# Tuning a minibinder against ribosome-binding factor A

The binder covers a surface of ribosome-binding factor A, from Bacteria division WOR-3, made up of a loop bearing a phenylalanine, the strands beside it and parts of the surrounding helices. The surface mixes hydrophobic side chains with backbone groups and a few charges.

Target sequence: MQYRERRVADAIRDIVADIILTKIADPGVGFVTVTRCSLSRDLRNATIYFSAMGDEEERQRSLAHLEHARGFIRHQLGLRLKMKFLPDIHFELDEILAQEQRIGKLLDELNPKPETEPQPGNEENN

The binder has 85 residues and meets this surface with three helices.

Starting binder sequence: MTEAERFEATRRRQEALADKLIAKAARPGGYSEAEVEQQIVLSTIVIRLLEARGVNTPLQRLKYRLNRRLNRAFRRRLREIRAAQ

Here is the predicted structure of the unmutated complex.
């Protein structure tokens, strides 16, 4: 039960992240990163946590624009996720990314092989 | 409005936001060291997701380019902050 909820929440997290990256052109969303998903025990409600670049005003604007796109995102999710009931989608800002261990874990999940160091010769990421 | 015109409007607004964020990052007192580190992690995550999926559409290419531009600017700022310590 708890294991099934986690697997479904991880799938929703990944699918919604993809939808935002590939289907959402609204510039008011800004630069956002989906970080996790919390799924209710009855599988009826999914909270998508994300972080947004910018100050508090810009982060709140990103939230408002994602909430406005909620119906579209839920529709796109439904095309990919087969569930008895498609959960309602809610967005929340994720303010907890400052923890070193959590940040490191997210990077490891996305890049299981260490990044190759830049060439000697003092090239900068410019 | 045509699709091409809509995409161009999106591009311009997204570039303007990136410019604003980069300008704030360059200012003394604009972002704390912790905020700069967070923005580096967040843009890195997006960059890696796009690389894994493939960067195949104009929207994907725009998001990829701008997140890389932001990532470089915040990494440059982090080096400046740490060099002043």
């Amino acid at each position: 039960m708890q294991y099934r909820e986690r697997r479904v929440a991880d799938a929703i997290r990944d699918i919604v992240a993809d939808i935002i990256l590939t289907k959402i052109a609204d510039p008011g969303v800004g630069f956002v990163t989906v970080t996790r998903c919390s799924l209710s025990r009855d599988l009826r409600n999914a909270t998508i946590y994300f972080s947004a670049m910018g100050d508090e005003e810009e982060r709140q604007r990103s939230l408002a624009h994602l909430e406005h796109a909620r119906g579209f995102i839920r529709h796109q999710l439904g095309l990919r996720l087969k569930m008895k009931f498609l959960p309602d989608i809610h967005f929340e800002l994720d303010e907890i990314l400052a923890q070193e261990q959590r940040i490191g874990k997210l990077l490891d999940e996305l890049n299981p092989k260490p990044e190759t160091e830049p060439q000697p010769g003092n090239e900068e990421n410019n | 409005m045509t699709e091409a015109e809509r995409f161009e409007a999106t591009r311009r607004r997204q570039e303007a936001l990136a410019d604003k964020l980069i300008a704030k990052a360059a200012r003394p007192g604009g972002y704390s060291e912790a905020e700069v580190e967070q923005q580096i992690v967040l843009s890195t995550i997006v960059i890696r997701l796009l690389e894994a999926r493939g960067v195949n559409t104009p929207l994907q290419r725009l998001k990829y380019r701008l997140n890389r531009r932001l990532n470089r600017a915040f990494r440059r700022r982090l080096r400046e902050i740490r060099a002043a310590q």

All structures and outcomes here are computed predictions, and none has been measured. Each round makes one or more replacements in the current lead, meaning the best binder so far, and only those that improve on it are carried forward.

## Round 1: R53H

Binder R53, in helix 2, forms a salt bridge with target D18 but also lies near the positive target R80. What does histidine do here?

Predicted binding is unchanged. H53 hydrogen bonds to target D18 and rests against target T22. Relief from charge repulsion may offset the lost salt bridge.

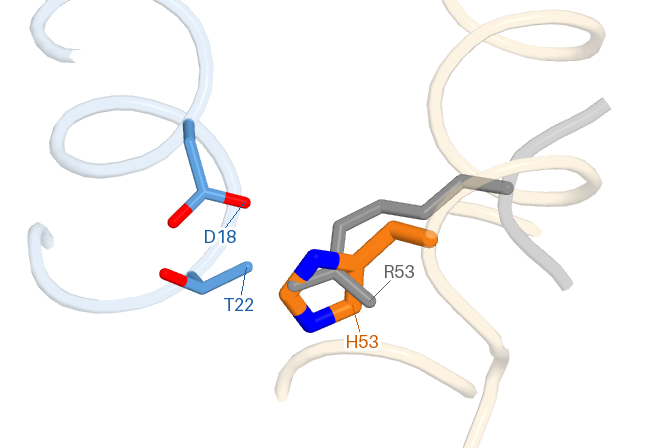
R53H with target D18 and T22, showing the old side chain in gray, the new one in orange and target residues in blue. The close-ups each come from a single predicted structure, whose polar contacts are dashed; only those that persist from model to model count as bonds in the text.

## Round 2: R72Y

Binder R72, in helix 3, has no lasting contact with the target. What happens with tyrosine in its place?

The variant comes out level in the prediction. The binder shifts, and Y72 hydrogen bonds to target E117 and lies against it and target P118. These belong to a probably flexible tail, where contacts may be worth little.

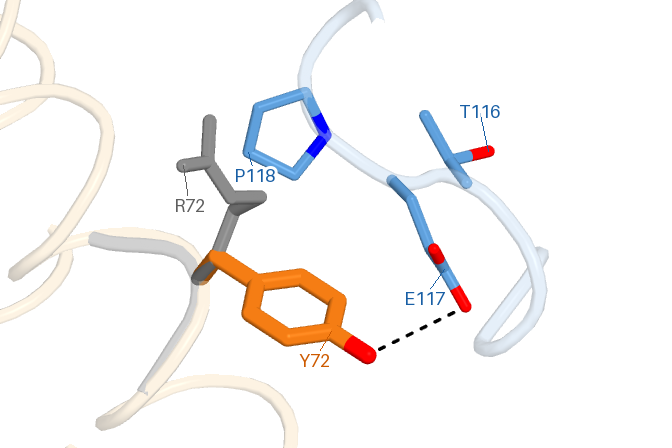
R72Y with target T116, E117 and P118, the old binder overlaid on the new pose.

## Round 3: R76H

Binder R76, a turn further along helix 3, also lacks a steady partner. Does histidine change anything?

By the score, the designs are about equal. H76 finds no steady partner either, suggesting that this position lies outside the interface.

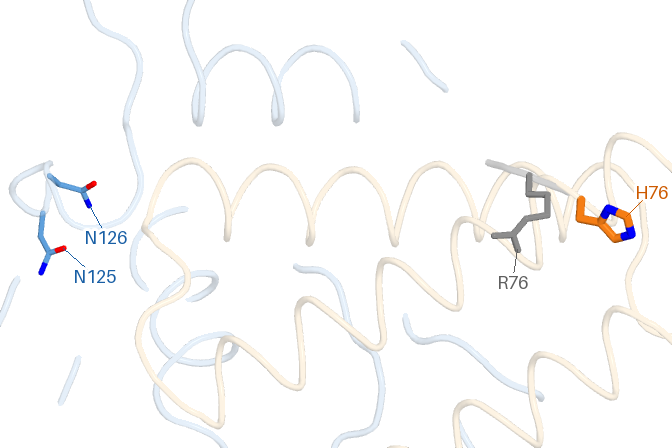
R76H with target N125 and N126.

## Round 4: R48N

In helix 2, binder R48 leans on target L110 and N111. How does the shorter, neutral asparagine fare?

It leaves predicted binding about where it was. N48 loses both contacts, so they probably contribute little.

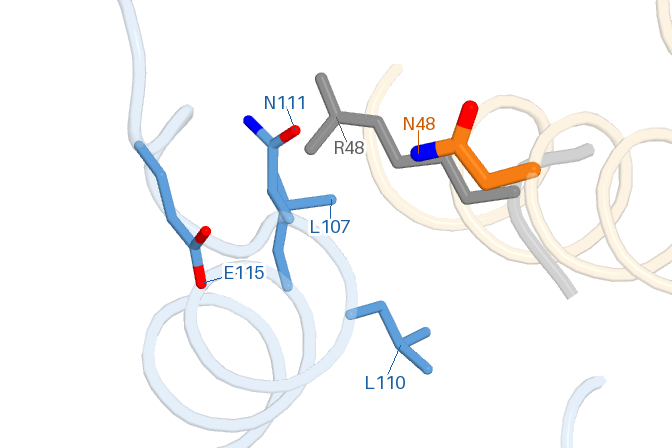
R48N with target L107, L110, N111 and E115.

## Round 5: L17A

Binder L17, in helix 1, sits against the ring of target F31. What follows from trimming it to alanine?

The variant comes out behind in the prediction. A17 only grazes the ring, and binder L42 loses a backbone hydrogen bond to target T33 while gaining contact with target M53. A methyl group is probably too small to cover the phenylalanine as leucine does.

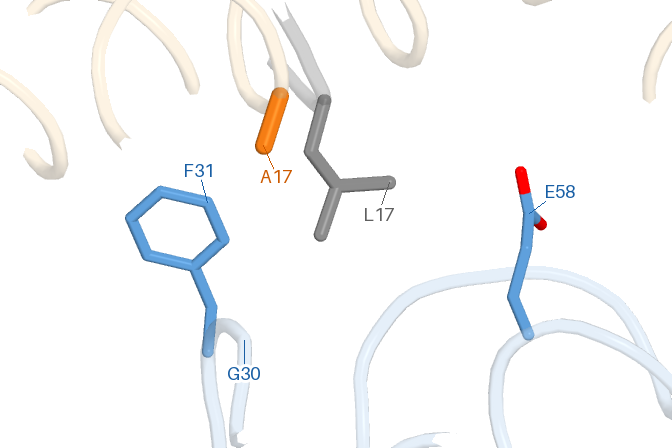
L17A with target G30, F31 and E58.

## Round 6: R72I

The current lead still has R72, with no consistent target contact. What about a hydrophobic isoleucine there?

Predicted binding is unchanged. I72 also stays clear of the target. With arginine, tyrosine and isoleucine faring alike, the position appears tolerant.

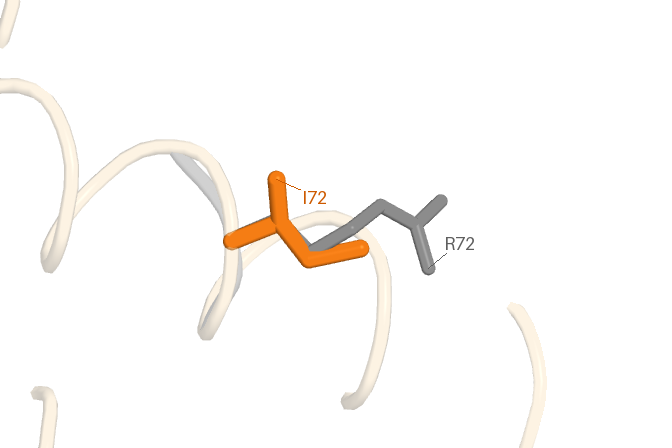
R72I, the old binder overlaid on the new pose, with no target residue near enough to draw.

## Round 7: L21V

Binder L21, in helix 1, touches target F31 and M53. How does the smaller valine compare?

The two finish about even by the score. V21 loses both contacts and the binder shifts: its Q14 moves from target P27 to F31, its T10 moves from target A25 to P27, and its R13 leaves target P27 and nears the positive target R61. The new packing may compensate for the old.

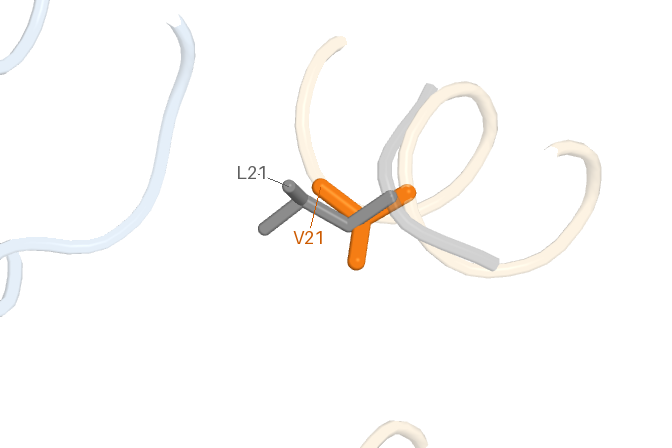
L21V, the old binder overlaid on the new pose, with no target residue near enough to draw.

## Round 8: V41F

Binder V41, in helix 2, meets target I103. What does a bulky phenylalanine do?

The prediction puts it neither ahead nor behind. F41 contacts target L97 instead, apparently an even trade of hydrophobic partners.

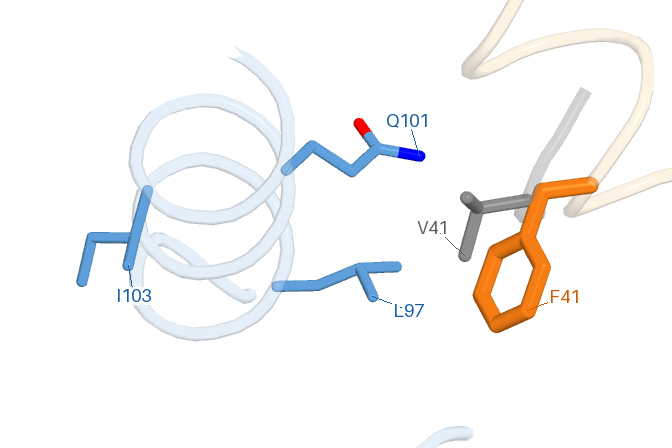
V41F with target L97, Q101 and I103.

## Round 9: V46N

Binder V46, in helix 2, rests on T33 in a target strand. What if it becomes a polar asparagine?

Predicted binding is improved, and V46N enters the current lead. N46 still touches target T33, and now hydrogen bonds to it and to the backbone of target V32. Binder L59 also gains contact with target K23. The amide probably satisfies polar groups along the strand that valine cannot pair with.

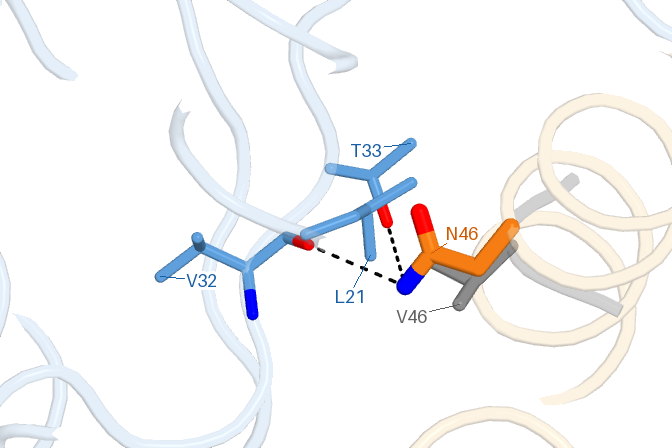
V46N with target L21, V32 and T33.

## Round 10: N46W

Binder N46 hydrogen bonds to target V32 and T33. How does tryptophan fare in its place?

It comes out far behind in the prediction. W46 lies on target T33 and T35, but both hydrogen bonds vanish and the binder shifts. Binder L42 loses its backbone bond to target T33 and binder V41 leaves target I103, although binder Q39 gains a bond to the backbone of target G54. The site seems to suit a compact polar group far better than a large ring.

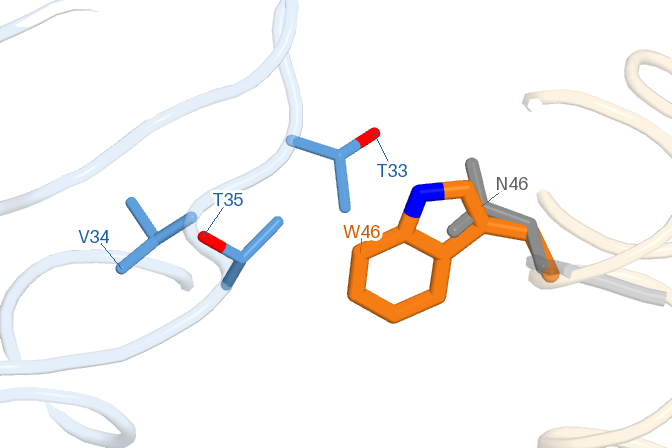
N46W with target T33, V34 and T35, the old binder overlaid on the new pose.

## Round 11: A18E

Binder A18, in helix 1, sets its methyl group against target F31. What is the effect of glutamate?

Predicted binding is sharply reduced. E18 still touches the ring, while binder L59 loses target A25. A likely cause is the cost of fitting a larger, charged group against a hydrophobic surface.

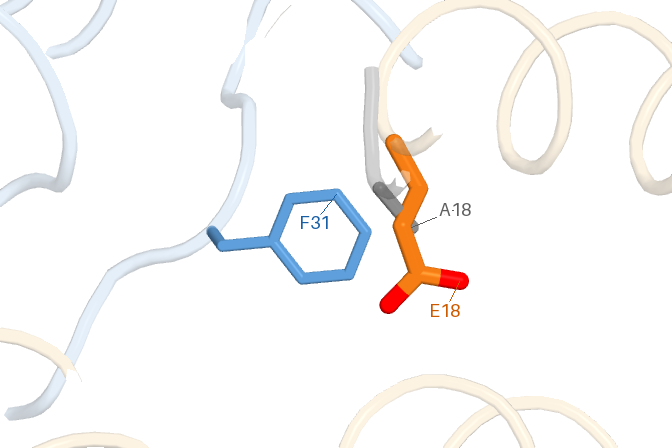
A18E with target F31.

## Round 12: Q38R

Binder Q38, in helix 2, lies against target I96 and L97. What does arginine do here?

The variant is inferior by the score. R38 instead hydrogen bonds to target S51 and the backbone of target A52 and G54, and comes close to target R59. Charge repulsion and lost packing may outweigh the new bonds.

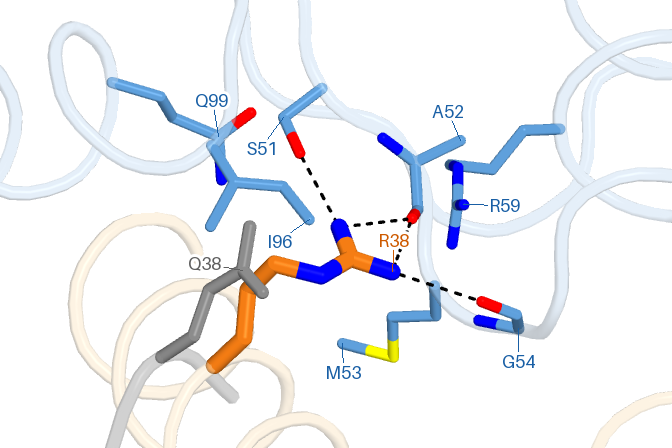
Q38R with target S51, A52, G54, R59 and I96.

## Round 13: A18F

Binder A18 faces target F31. What happens if it becomes a phenylalanine itself?

The design falls far behind in the prediction. F18 contacts the target ring, but the binder shifts, its V41 losing target I103 as its Q14 gains a hydrogen bond to the backbone of target A25. Since this residue is uncharged, bulk looks like the problem it shares with glutamate.

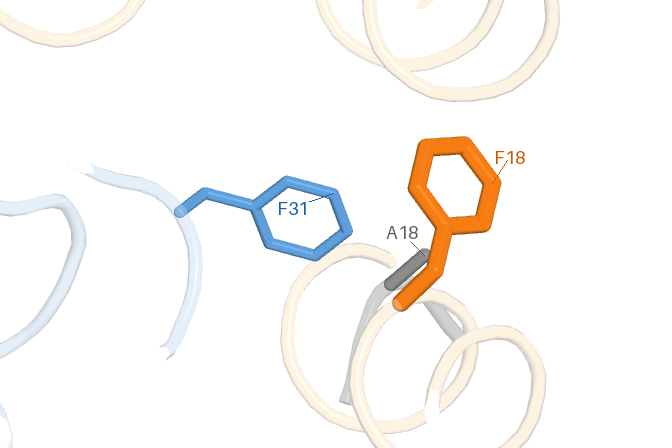
A18F with target F31.

## Round 14: L17T

Binder L17 covers part of target F31. How does threonine compare?

It is greatly inferior by the score. T17 still touches the ring, so the contacts alone do not explain the drop. Being shorter and more polar than leucine, it may give poorer hydrophobic cover, in keeping with the alanine result.

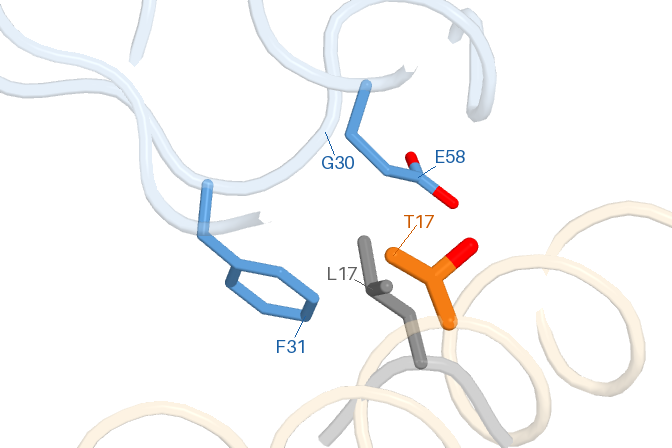
L17T with target G30, F31 and E58.

## Round 15: A18Y

Binder A18 remains against target F31. What does tyrosine do in that spot?

Predicted binding is greatly reduced. Y18 hardly meets the ring, and binder L21 loses contact with it. Glutamate, phenylalanine and tyrosine together suggest that there is room only for a small residue.

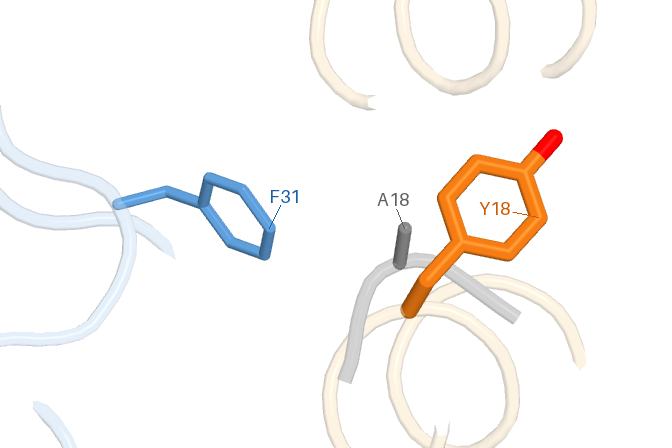
A18Y with target F31.

## Round 16: Q14W

Binder Q14, in helix 1, touches P27 in the target loop. What comes of placing tryptophan here?

The variant comes out ahead in the prediction, and Q14W joins V46N in the current lead. W14 spreads across target A25, D26, P27, G30 and F31, and hydrogen bonds to the backbone of that A25. The broad, flat indole probably suits a loop whose small residues leave its backbone accessible.

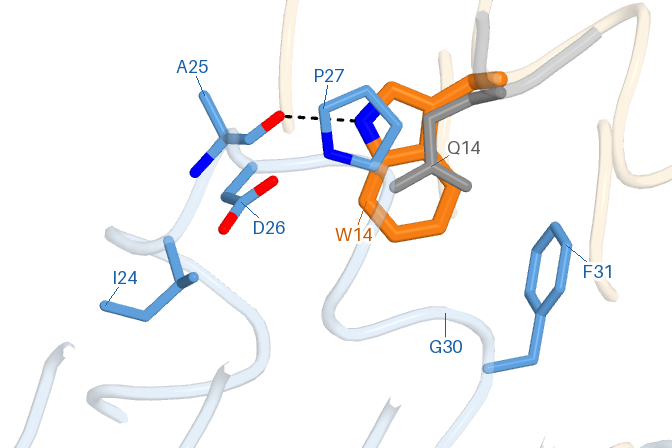
Q14W with target A25, D26, P27, G30 and F31.

## Round 17: R13M+L21K

Binder R13 touches target P27, and binder L21 touches target F31 and M53. What if they become methionine and lysine, respectively?

Predicted binding is unchanged, so neither is kept. Both new residues retain the old partners. Binder K21 and K24 form salt bridges with target E58, and binder Y31 hydrogen bonds to it. However, binder K20 loses its own bridge there, while binder L17 and A18 lose target G30 and F31, respectively. Gains and losses appear to cancel.

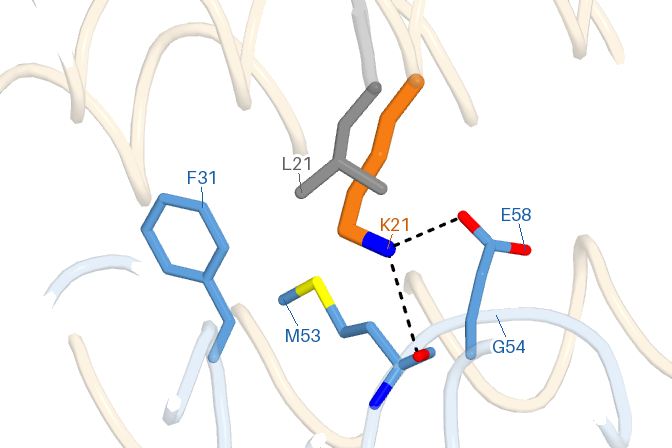
L21K with target F31, M53, G54 and E58.

## Round 18: L17F+S43T

Binder L17 now lies against target G30 and F31, while binder S43, in helix 2, only brushes target M53. How do phenylalanine and threonine fare together?

The pair is superior by the score, and both enter the current lead. F17 keeps leucine's partners and adds target E58, while T43 remains at the fringe of target M53. Binder T10 gains target P27, and binder I45 gains target L110. Wider coverage by the ring is a plausible contribution, but neither replacement is tested alone, so the credit cannot be assigned.

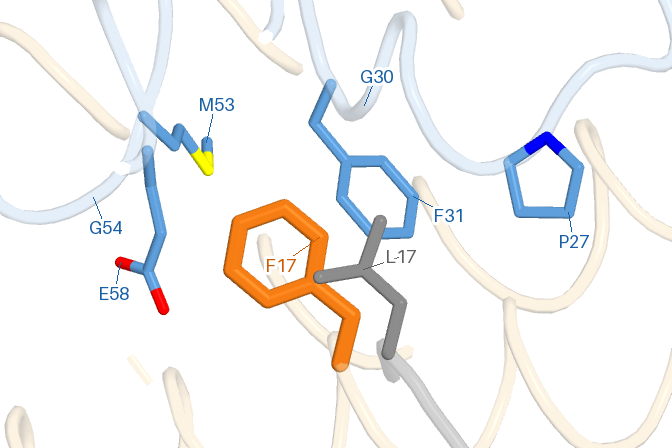
L17F with target G30, F31, M53 and E58.

## Round 19: W14F+Q38L

Binder W14 covers the target loop and hydrogen bonds to its backbone at A25. Binder Q38 bonds to the backbone of target I96 and touches target I96, L97 and I103. What happens with the nonpolar phenylalanine and leucine?

The prediction has the designs level, and the current lead stays. F14 covers the same loop residues, L38 touches only target L97, and binder T10 loses target P27. Both hydrogen bonds disappear, which suggests that aromatic coverage matters more than the bond at position 14, though the replacements could mask each other.

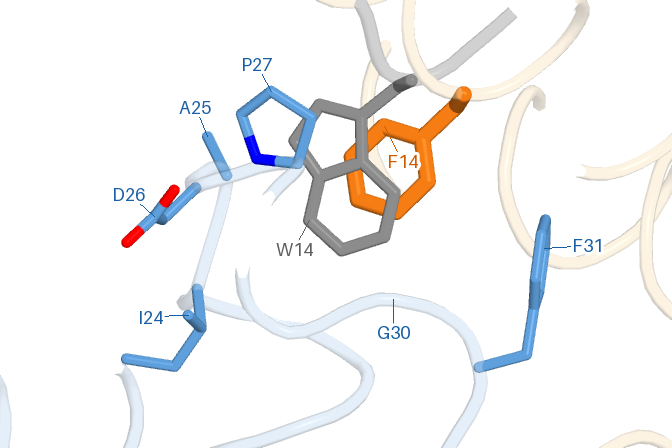
W14F with target A25, D26, P27, G30 and F31.

## The resulting design

The best design overall is Q14W+L17F+S43T+V46N, which comes out far ahead of the starting binder in the prediction.

Final binder sequence: MTEAERFEATRRRWEAFADKLIAKAARPGGYSEAEVEQQIVLTTINIRLLEARGVNTPLQRLKYRLNRRLNRAFRRRLREIRAAQ

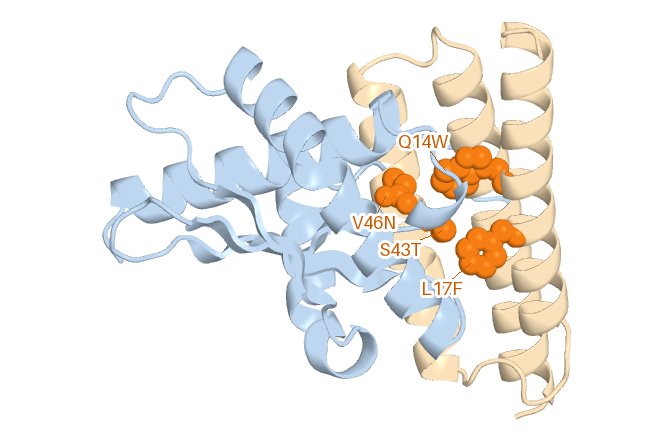
The final complex, with the target in pale blue, the binder in pale orange and side chains that differ from the start as orange spheres.

## What this target wants from a binder

The predictions favor close hydrophobic cover of the target loop from A25 to F31. Binder position 14 suits an aromatic residue, with tryptophan the best supported. Binder position 17 favors a sizeable hydrophobe, leucine or phenylalanine (the latter tested only with S43T), over alanine or threonine. Beside it, binder position 18 does best as alanine, and every larger residue tried is heavily penalized.

Along the target strand at V32 and T33, the predictions favor a compact hydrogen-bonding side chain: asparagine at binder position 46 surpasses valine and far surpasses tryptophan.

Other contacts in the modelled interface remain untested. Binder K63 hydrogen bonds to the backbone of target I20, L21 and I24, while binder L42, I45 and L49 form a hydrophobic face against target residues including L21, I103 and L110.

The predictions argue against bulk at binder positions 18 and 46, short side chains at 17, and arginine at 38, where it approaches target R59. The replacements tried at binder positions 13, 21, 41, 48, 53, 72 and 76 make little predicted difference, even when they add a hydrogen bond or salt bridge, so each new contact should be weighed against those it displaces.